Q: The target is an AsnC family transcriptional regulator from the Asgard group, possibly one domain of it: MSRPTAFVMINAEIGEEEEVLRFLNEDIKVDEAYVVYGVYDLVCKVSSDTMKNLKDMVINQIRQAKGVRSTLTMVIVSK

The starting antibody Fv is: VH: QVQLVQSGAEVKKPGASVKVSCKASGYNFILFNMHWVRQAPGQGLEWMGRIILHIGDTKYAPRLQDRVTMTRDTSTSTVYMELSSLRSEDTAVYYCARGIFRNPDYWGQGTTVTVSS VL: DVVMTQSPLSLPVTLGQPASISCKSSQSLPKKYKYYYLNWFQQRPGQSPRRLIYEASNRDSGVPDRFSGSGSGTDFTLKISRVEAEDVGVYYCMQNLYDPPTFGQGTRLEIK

The two are predicted to dock like this:
């Protein structure tokens, strides 16, 4: 069974995109993360070993991280 | 308040293994990473590895990769470092640390491991 | 492995005078995510290490402003503008750009 996974779209404070990207890649160690051009500033794919840990990471770390204004989360339910 | 409390001193013979524990309190355990750093007597610091707690992902120093294992128990908020096939040069103080890169600076008190014949 | 070379290894200083510690890397440490991956630690006698400076120049919380870091490429410097008695200890630089992270051999700061 693959790990619980979500796509998280992120809007960042102006000028904070690289700091948020570093946090996602180095502190969280998400599967993938990108600075993007469009309605959102970043997108990441994040997995955890349990759904509880995934929700905690999204709600209590990513959404609360310095430089993050808002997030939109899509939990993957099937592939 | 954030605390990292390590297990007590160990004396081991060459060829044995040692498992050092690091119990975290005062914060949400799985949201952060844990590093292990050791210091031989009168010597500098050596990074041993780290574990990313929400996924259990590990990375080890290449010099130690064949002998070191890091695990965690989320139910007790405890990280473990096990070093096998001990040699006299593994005699050191072993530290767990949450904040050696970007995170706030929280280090355990250190665990002395002595390897002697 | 990236070798971090500190100088001097022993640094006796008169109270109130400045101190400067050099850290050189065996290969360039360019920025990643617009930051240098170079840190400085202090280890007071009998204590666990404490981070002083991260990202080459940012003081950690609670670190006095008499400590400052600078540098780029292969050359980094920690400065103490006016040495105080509590500054006695061993200072380490550390790079975390290339795996594995590596420390310098340490600089022992002592009061004359």
């Amino acid at each position: 069974m693959s790990r619980p996974t979500a796509f998280v779209m992120i809007n960042a404070e102006i000028g904070e995109e690289e700091e948020v990207l570093r946090f996602l890649n180095e502190d969280i160690k998400v599967d993938e993360a990108y600075v993007v051009y469009g309605v959102y500033d970043l997108v990441c794919k994040v997995s955890s070993d349990t759904m509880k840990n995934l929700k905690d990471m999204v709600i209590n770390q990513i959404r609360q991280a310095k430089g993050v204004r808002s997030t939109l989360t899509m939990v993957i339910v099937s592939k | 308040q954030v605390q990292l409390v390590q297990s007590g001193a160990e004396v081991k013979k060459p060829g044995a293994s040692v498992k050092v524990s690091c119990k975290a309190s005062g914060y949400n355990f799985i949201l952060f990473n844990m590093h292990w750093v050791r210091q031989a007597p009168g010597q500098g610091l050596e990074w041993m590895g780290r574990i990313i707690l929400h996924i259990g992902d590990t990375k080890y120093a290449p010099r130690l990769q064949d002998r070191v294992t890091m695990t965690r128990d989320t139910s007790t908020s405890t990280v473990y470092m096990e070093l096998s096939s001990l040699r006299s040069e593994d005699t050191a103080v072993y530290y767990c640390a949450r904040g050696i890169f970007r995170n706030p600076d929280y280090w355990g008190q250190g665990t002395t491991v002595t390897v002697s014949s | 492995d990236v070798v971090m070379t500190q100088s001097p290894l022993s640094l006796p200083v008169t109270l109130g005078q400045p101190a400067s510690i050099s850290c050189k890397s065996s290969q360039s440490l360019p920025k990643k995510y617009k930051y240098y991956y170079l840190n400085w630690f202090q280890q007071r006698p009998g204590q666990s290490p404490r981070r002083l400076i991260y990202e080459a120049s940012n003081r950690d919380s609670g670190v006095p402003d008499r400590f400052s870091g600078s540098g780029s490429g292969t050359d980094f410097t920690l400065k103490i503008s006016r040495v105080e008695a509590e500054d006695v200890g061993v200072y380490y630089c550390m790079q975390n750009l290339y795996d594995p992270p590596t420390f310098g051999q340490g600089t022992r700061l002592e009061i004359k």

Where is the site?

A: It spans helical target residues from E18 to I28 and N53 to Q61, plus loop and strand residues including R3, K29, D31, S48 and D49. Structures and changes in binding alike are predicted here, not measured. HC and LC mark the antibody's heavy and light chains, unmarked residues are the target's, and numbering is sequential along each chain.

Q: What happens in the first round, with HC L31S, HC D57N, LC Y37H and LC E55Q?

A: A large predicted loss. Originally, HC L31 rests against D56, M57, N60 and Q61, HC D57 touches K29, LC Y37 hydrogen-bonds to E26, and LC E55 pairs with R22. The variant cannot be placed reliably, and no single edit can be blamed.

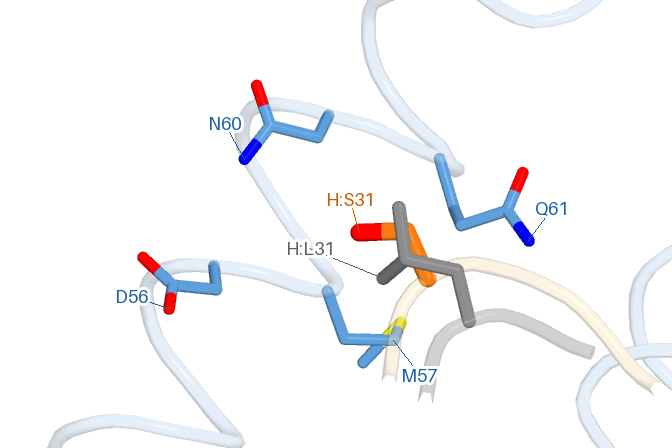
HC L31S near D56, M57, N60 and Q61, with the old side chain gray, the new one orange and target residues blue. In every panel, a dashed line is a polar contact in that particular model; the discussion ignores those that don't recur across predictions.

Q: And HC H54L, HC I55Y and HC R102Y?

A: They are expected to hurt badly. Beforehand, HC H54 hydrogen-bonds to S48 and the backbones of I28 and D49, HC I55 lies against R3 and S48, and HC R102 forms salt bridges with E19 and D27. Losing polar side chains may matter, but the new pose is uncertain.

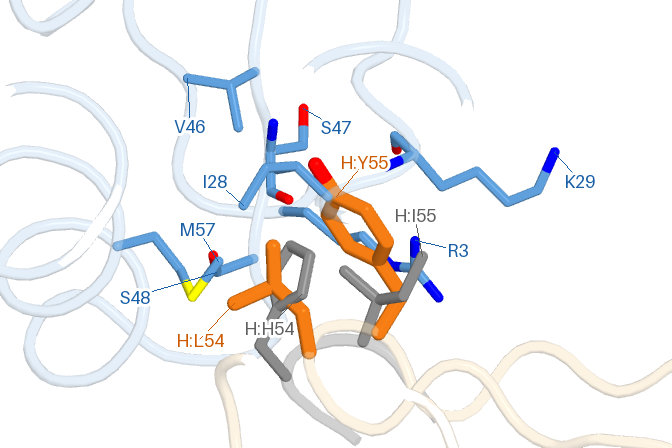
HC H54L and HC I55Y overlaid on the earlier pose, near R3, I28 and S48.

Q: What about HC N33H?

A: It is predicted to be helpful, and becomes the running best. Histidine keeps the hydrogen bond to D27's backbone and also presses against that residue, suggesting the ring fills the space better. HC F101 settles against F23 and D27 and LC K34 pairs with E16, although HC R102 loses its earlier salt bridges.

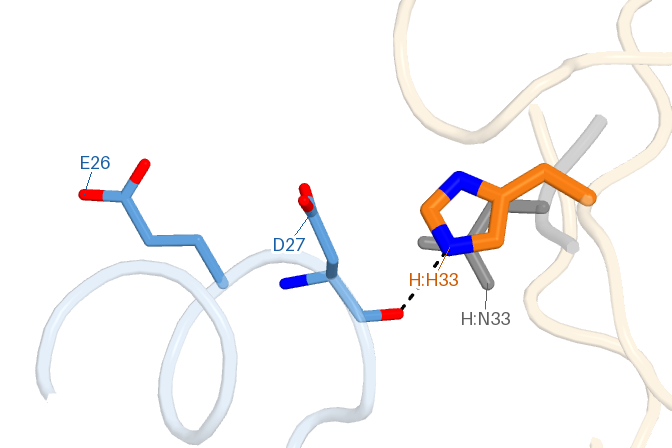
HC N33H beside E26 and D27.

Q: Next, HC H54I, HC F101R and LC K34E?

A: Predicted affinity decreases sharply. The edits remove HC H54's hydrogen-bonding ring, replace the aromatic group against F23, and reverse the charge facing E16. Without a dependable pose, their roles stay unclear.

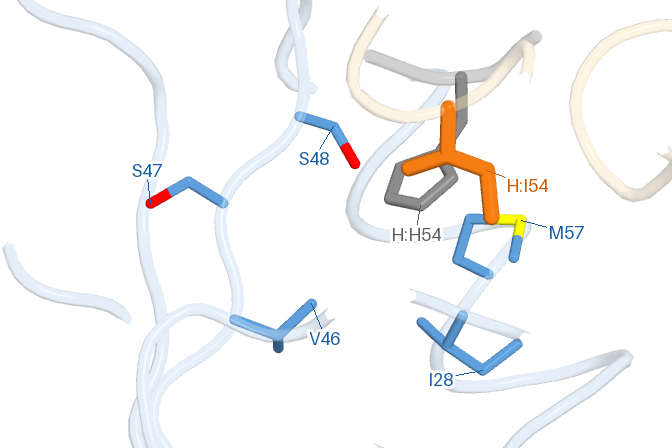
HC H54I overlaid on the earlier pose, near I28, S48 and M57.

Q: How about HC I55K, LC K34G and LC N96S?

A: A predicted loss. HC K55 trades isoleucine's contacts with R3 and S48 for a salt bridge to D31, but the antibody shifts and HC H54 loses its bonds to S48 and D49. LC G34 gives up E16, while LC position 96 has no lasting contact either way.

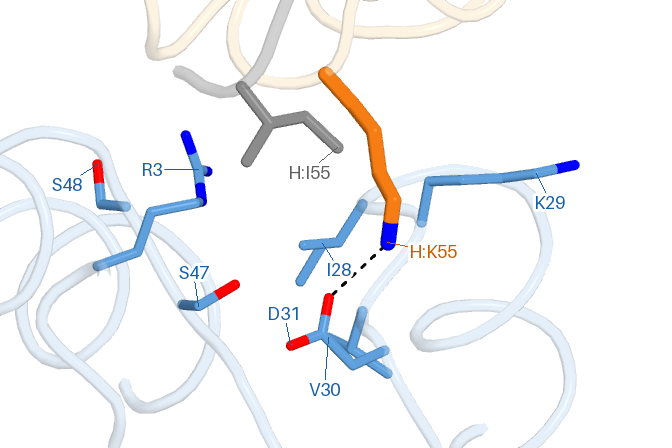
HC I55K among R3, K29, D31 and S48.

Q: And HC I55K alone?

A: That too is expected to reduce affinity. Lysine again reaches D31, and HC H54 again loses those bonds. In this setting, the salt bridge seems not to repay the disturbance next door.

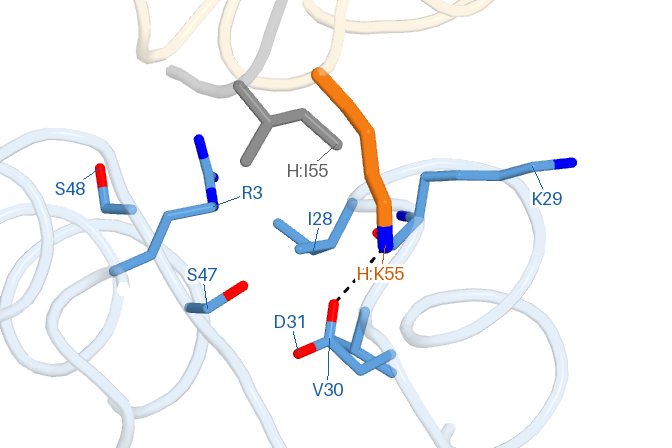
HC I55K near K29, V30 and D31.

Q: What do HC L31Y, HC F32Y and LC Y35F do?

A: Together they are predicted to be harmful. HC Y31 hydrogen-bonds to D56 but lacks leucine's N60 contact and backbone bond to Q61. HC Y32 has no stable partner, and LC F35 adds contact with R22. HC H33 fits less closely against D27 and HC F101 leaves F23, which may contribute.

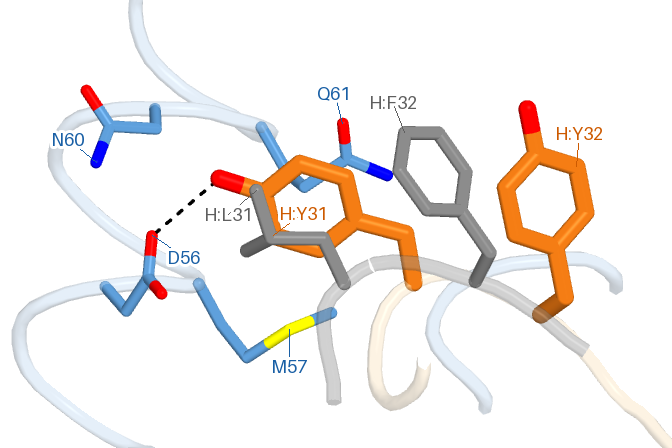
HC L31Y and HC F32Y near D56, M57 and Q61.

Q: What about HC L31R?

A: It is predicted to be harmless, with no clear gain, and is not kept. Arginine exchanges contacts with D56, M57 and N60 for a salt bridge to D27. The pose moves and LC K34 loses E16, so gains and losses may cancel.

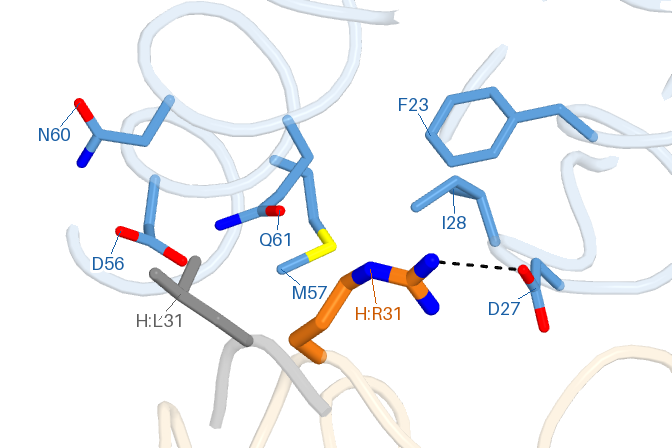
HC L31R near D27, M57 and Q61.

Q: And HC F101S?

A: It is expected to hurt. Phenylalanine covers F23 and D27, whereas the small serine only grazes R22 and D27. The antibody also shifts, loosening HC L31's hold on D56, N60 and Q61.

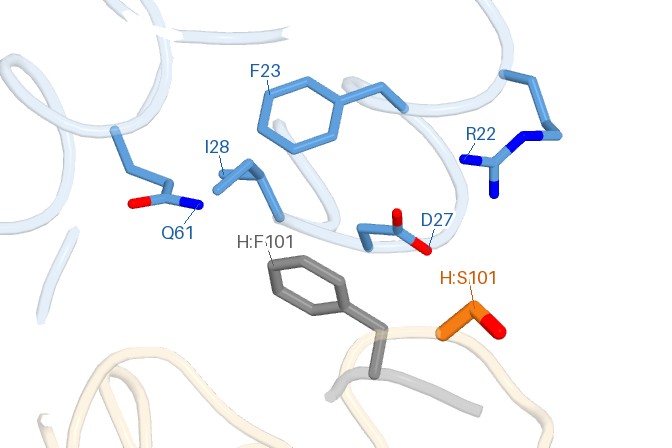
HC F101S near R22, F23 and D27.

Q: What about combining HC L31R, HC I55K, HC F101S and LC K34G?

A: Predicted affinity increases, and all four join the running best. In a shifted pose, HC S101 hydrogen-bonds to R22 and D27, and HC R31 to Q61. HC K55 pairs with D31 while HC H54 keeps its bonds, and HC D57 pairs with R3. LC G34 lets go of E16. None of these heavy-chain edits helps alone, so their value probably depends on the new pose.

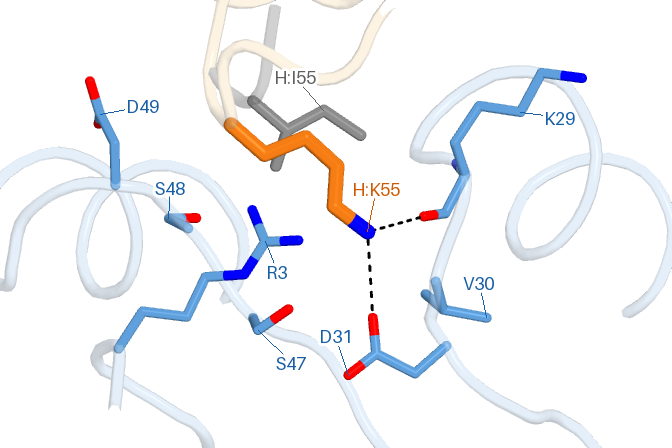
HC I55K with R3, K29, D31 and D49.

Q: Next, HC I30M, HC H54I and LC Y33D?

A: They are expected to reduce affinity greatly. HC M30 leaves isoleucine's patch at N53, D56 and M57 for Q61. HC I54 cannot make side-chain hydrogen bonds and loses I28 and D49. LC D33 gives up tyrosine's contacts with L21 and N25, and puts a negative charge near E26, probably causing repulsion.

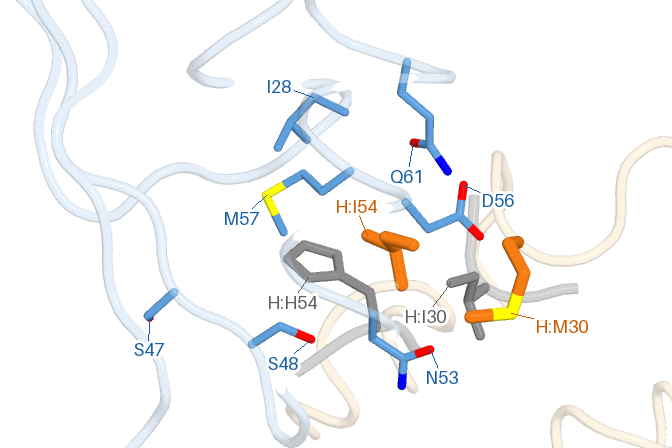
HC H54I and HC I30M near I28, S48, N53 and M57.

Q: How does the round with HC F32Y, HC I100H and HC N103D go?

A: It brings a predicted gain and a new running best. The edited residues explain little: HC H100 touches D27 less than isoleucine does, and the others have no lasting contact before or after. The benefit may be indirect, as HC R31 now pairs with D27 and HC N28 hydrogen-bonds to D56.

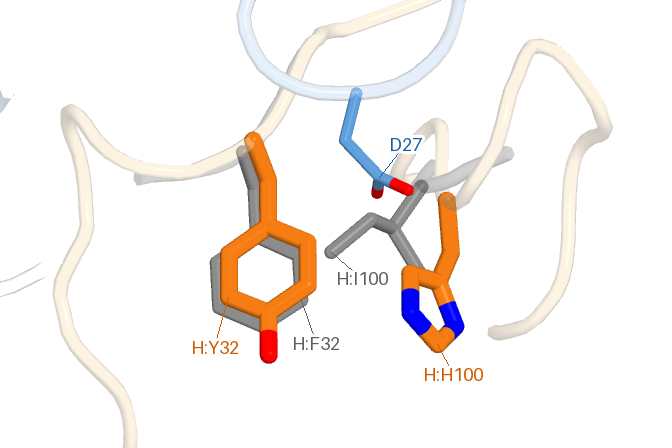
HC I100H and HC F32Y with D27.

Q: And HC R102F?

A: Predicted affinity decreases. Phenylalanine lies against E26 and K29 but cannot keep arginine's salt bridge to E26. That pairing apparently outweighs any repulsion from K29.

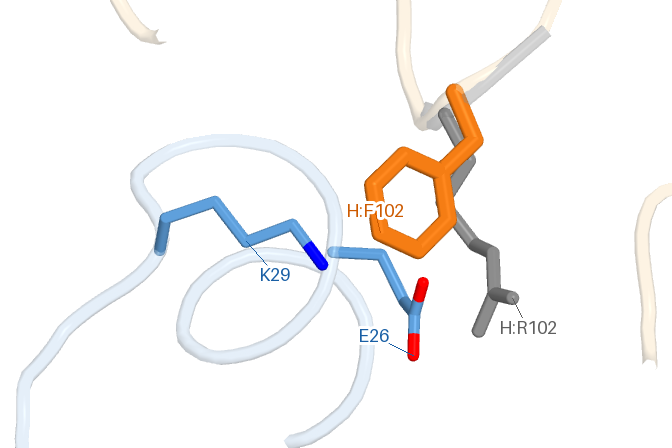
HC R102F beside E26 and K29.

Q: What about HC R31L, HC K55I and HC H100K?

A: These are predicted to be very harmful. HC L31 returns to M57 and Q61, HC I55 rests against R3 and S48, and HC K100 leans on D27. The salt bridges to D27 and D31 disappear, a plausible cause, though the edits cannot be separated.

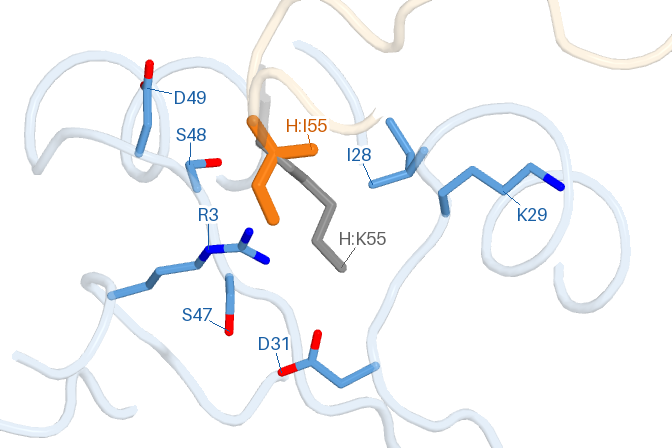
HC K55I near R3, D31 and S48.

Q: And HC R31L, HC G56P and HC S101R?

A: They are expected to hurt. HC L31 regains D56 and M57, and HC P56 newly touches D49. However, D27 loses its bonds from HC R31 and HC S101, and HC R101, though paired with E19, sits near the positive R22.

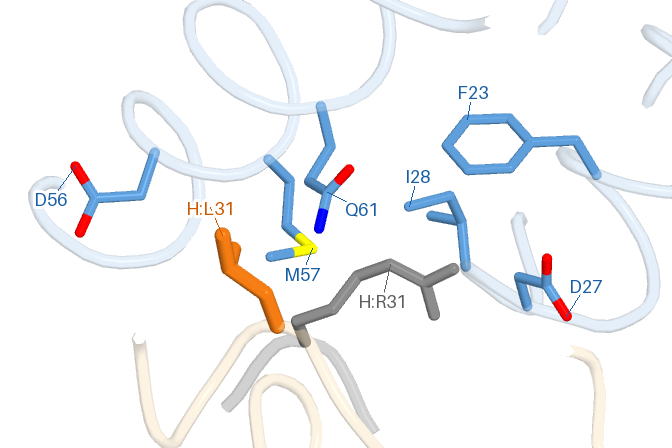
HC R31L near D27, D56, M57 and Q61.

Q: Which design is best overall?

A: The one carrying HC L31R, HC F32Y, HC N33H, HC I55K, HC I100H, HC F101S, HC N103D and LC K34G. It is a large predicted gain over the start, with a confidently modelled interface: VH: QVQLVQSGAEVKKPGASVKVSCKASGYNFIRYHMHWVRQAPGQGLEWMGRIILHKGDTKYAPRLQDRVTMTRDTSTSTVYMELSSLRSEDTAVYYCARGHSRDPDYWGQGTTVTVSS VL: DVVMTQSPLSLPVTLGQPASISCKSSQSLPKKYGYYYLNWFQQRPGQSPRRLIYEASNRDSGVPDRFSGSGSGTDFTLKISRVEAEDVGVYYCMQNLYDPPTFGQGTRLEIK

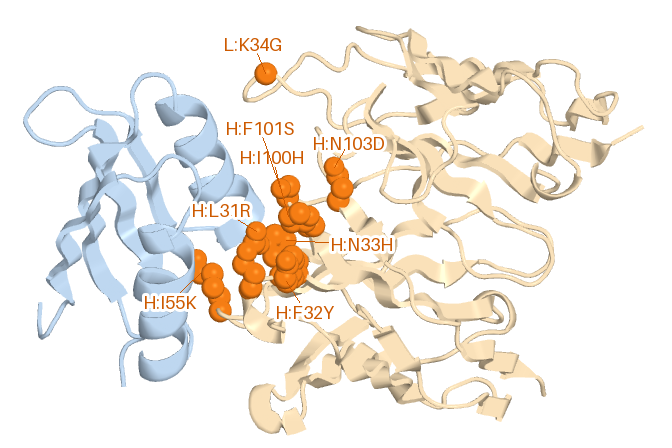
The final complex, with the target pale blue, the antibody pale orange and changed side chains as orange spheres.

Q: What does this target want from a binder?

A: The predictions favor positive partners for its acidic residues: HC R31 for D27, HC K55 for D31 and HC R102 for E26. Around D27 they also favor the hydrogen bonds of HC H33 and HC S101, although HC R31, HC K55 and HC S101 pay off only in combination.

They favor keeping HC H54 bonded to I28, S48 and D49: every variant replacing it with a hydrophobic residue is a large predicted loss, though always alongside other edits. Hydrophobic HC I30 near M57 and aromatic LC Y33 near L21 and R22 also look worth keeping. The things to avoid appear to be disturbing HC H54, placing an acid beside E26, and trading the final design's salt bridges for hydrophobic contact.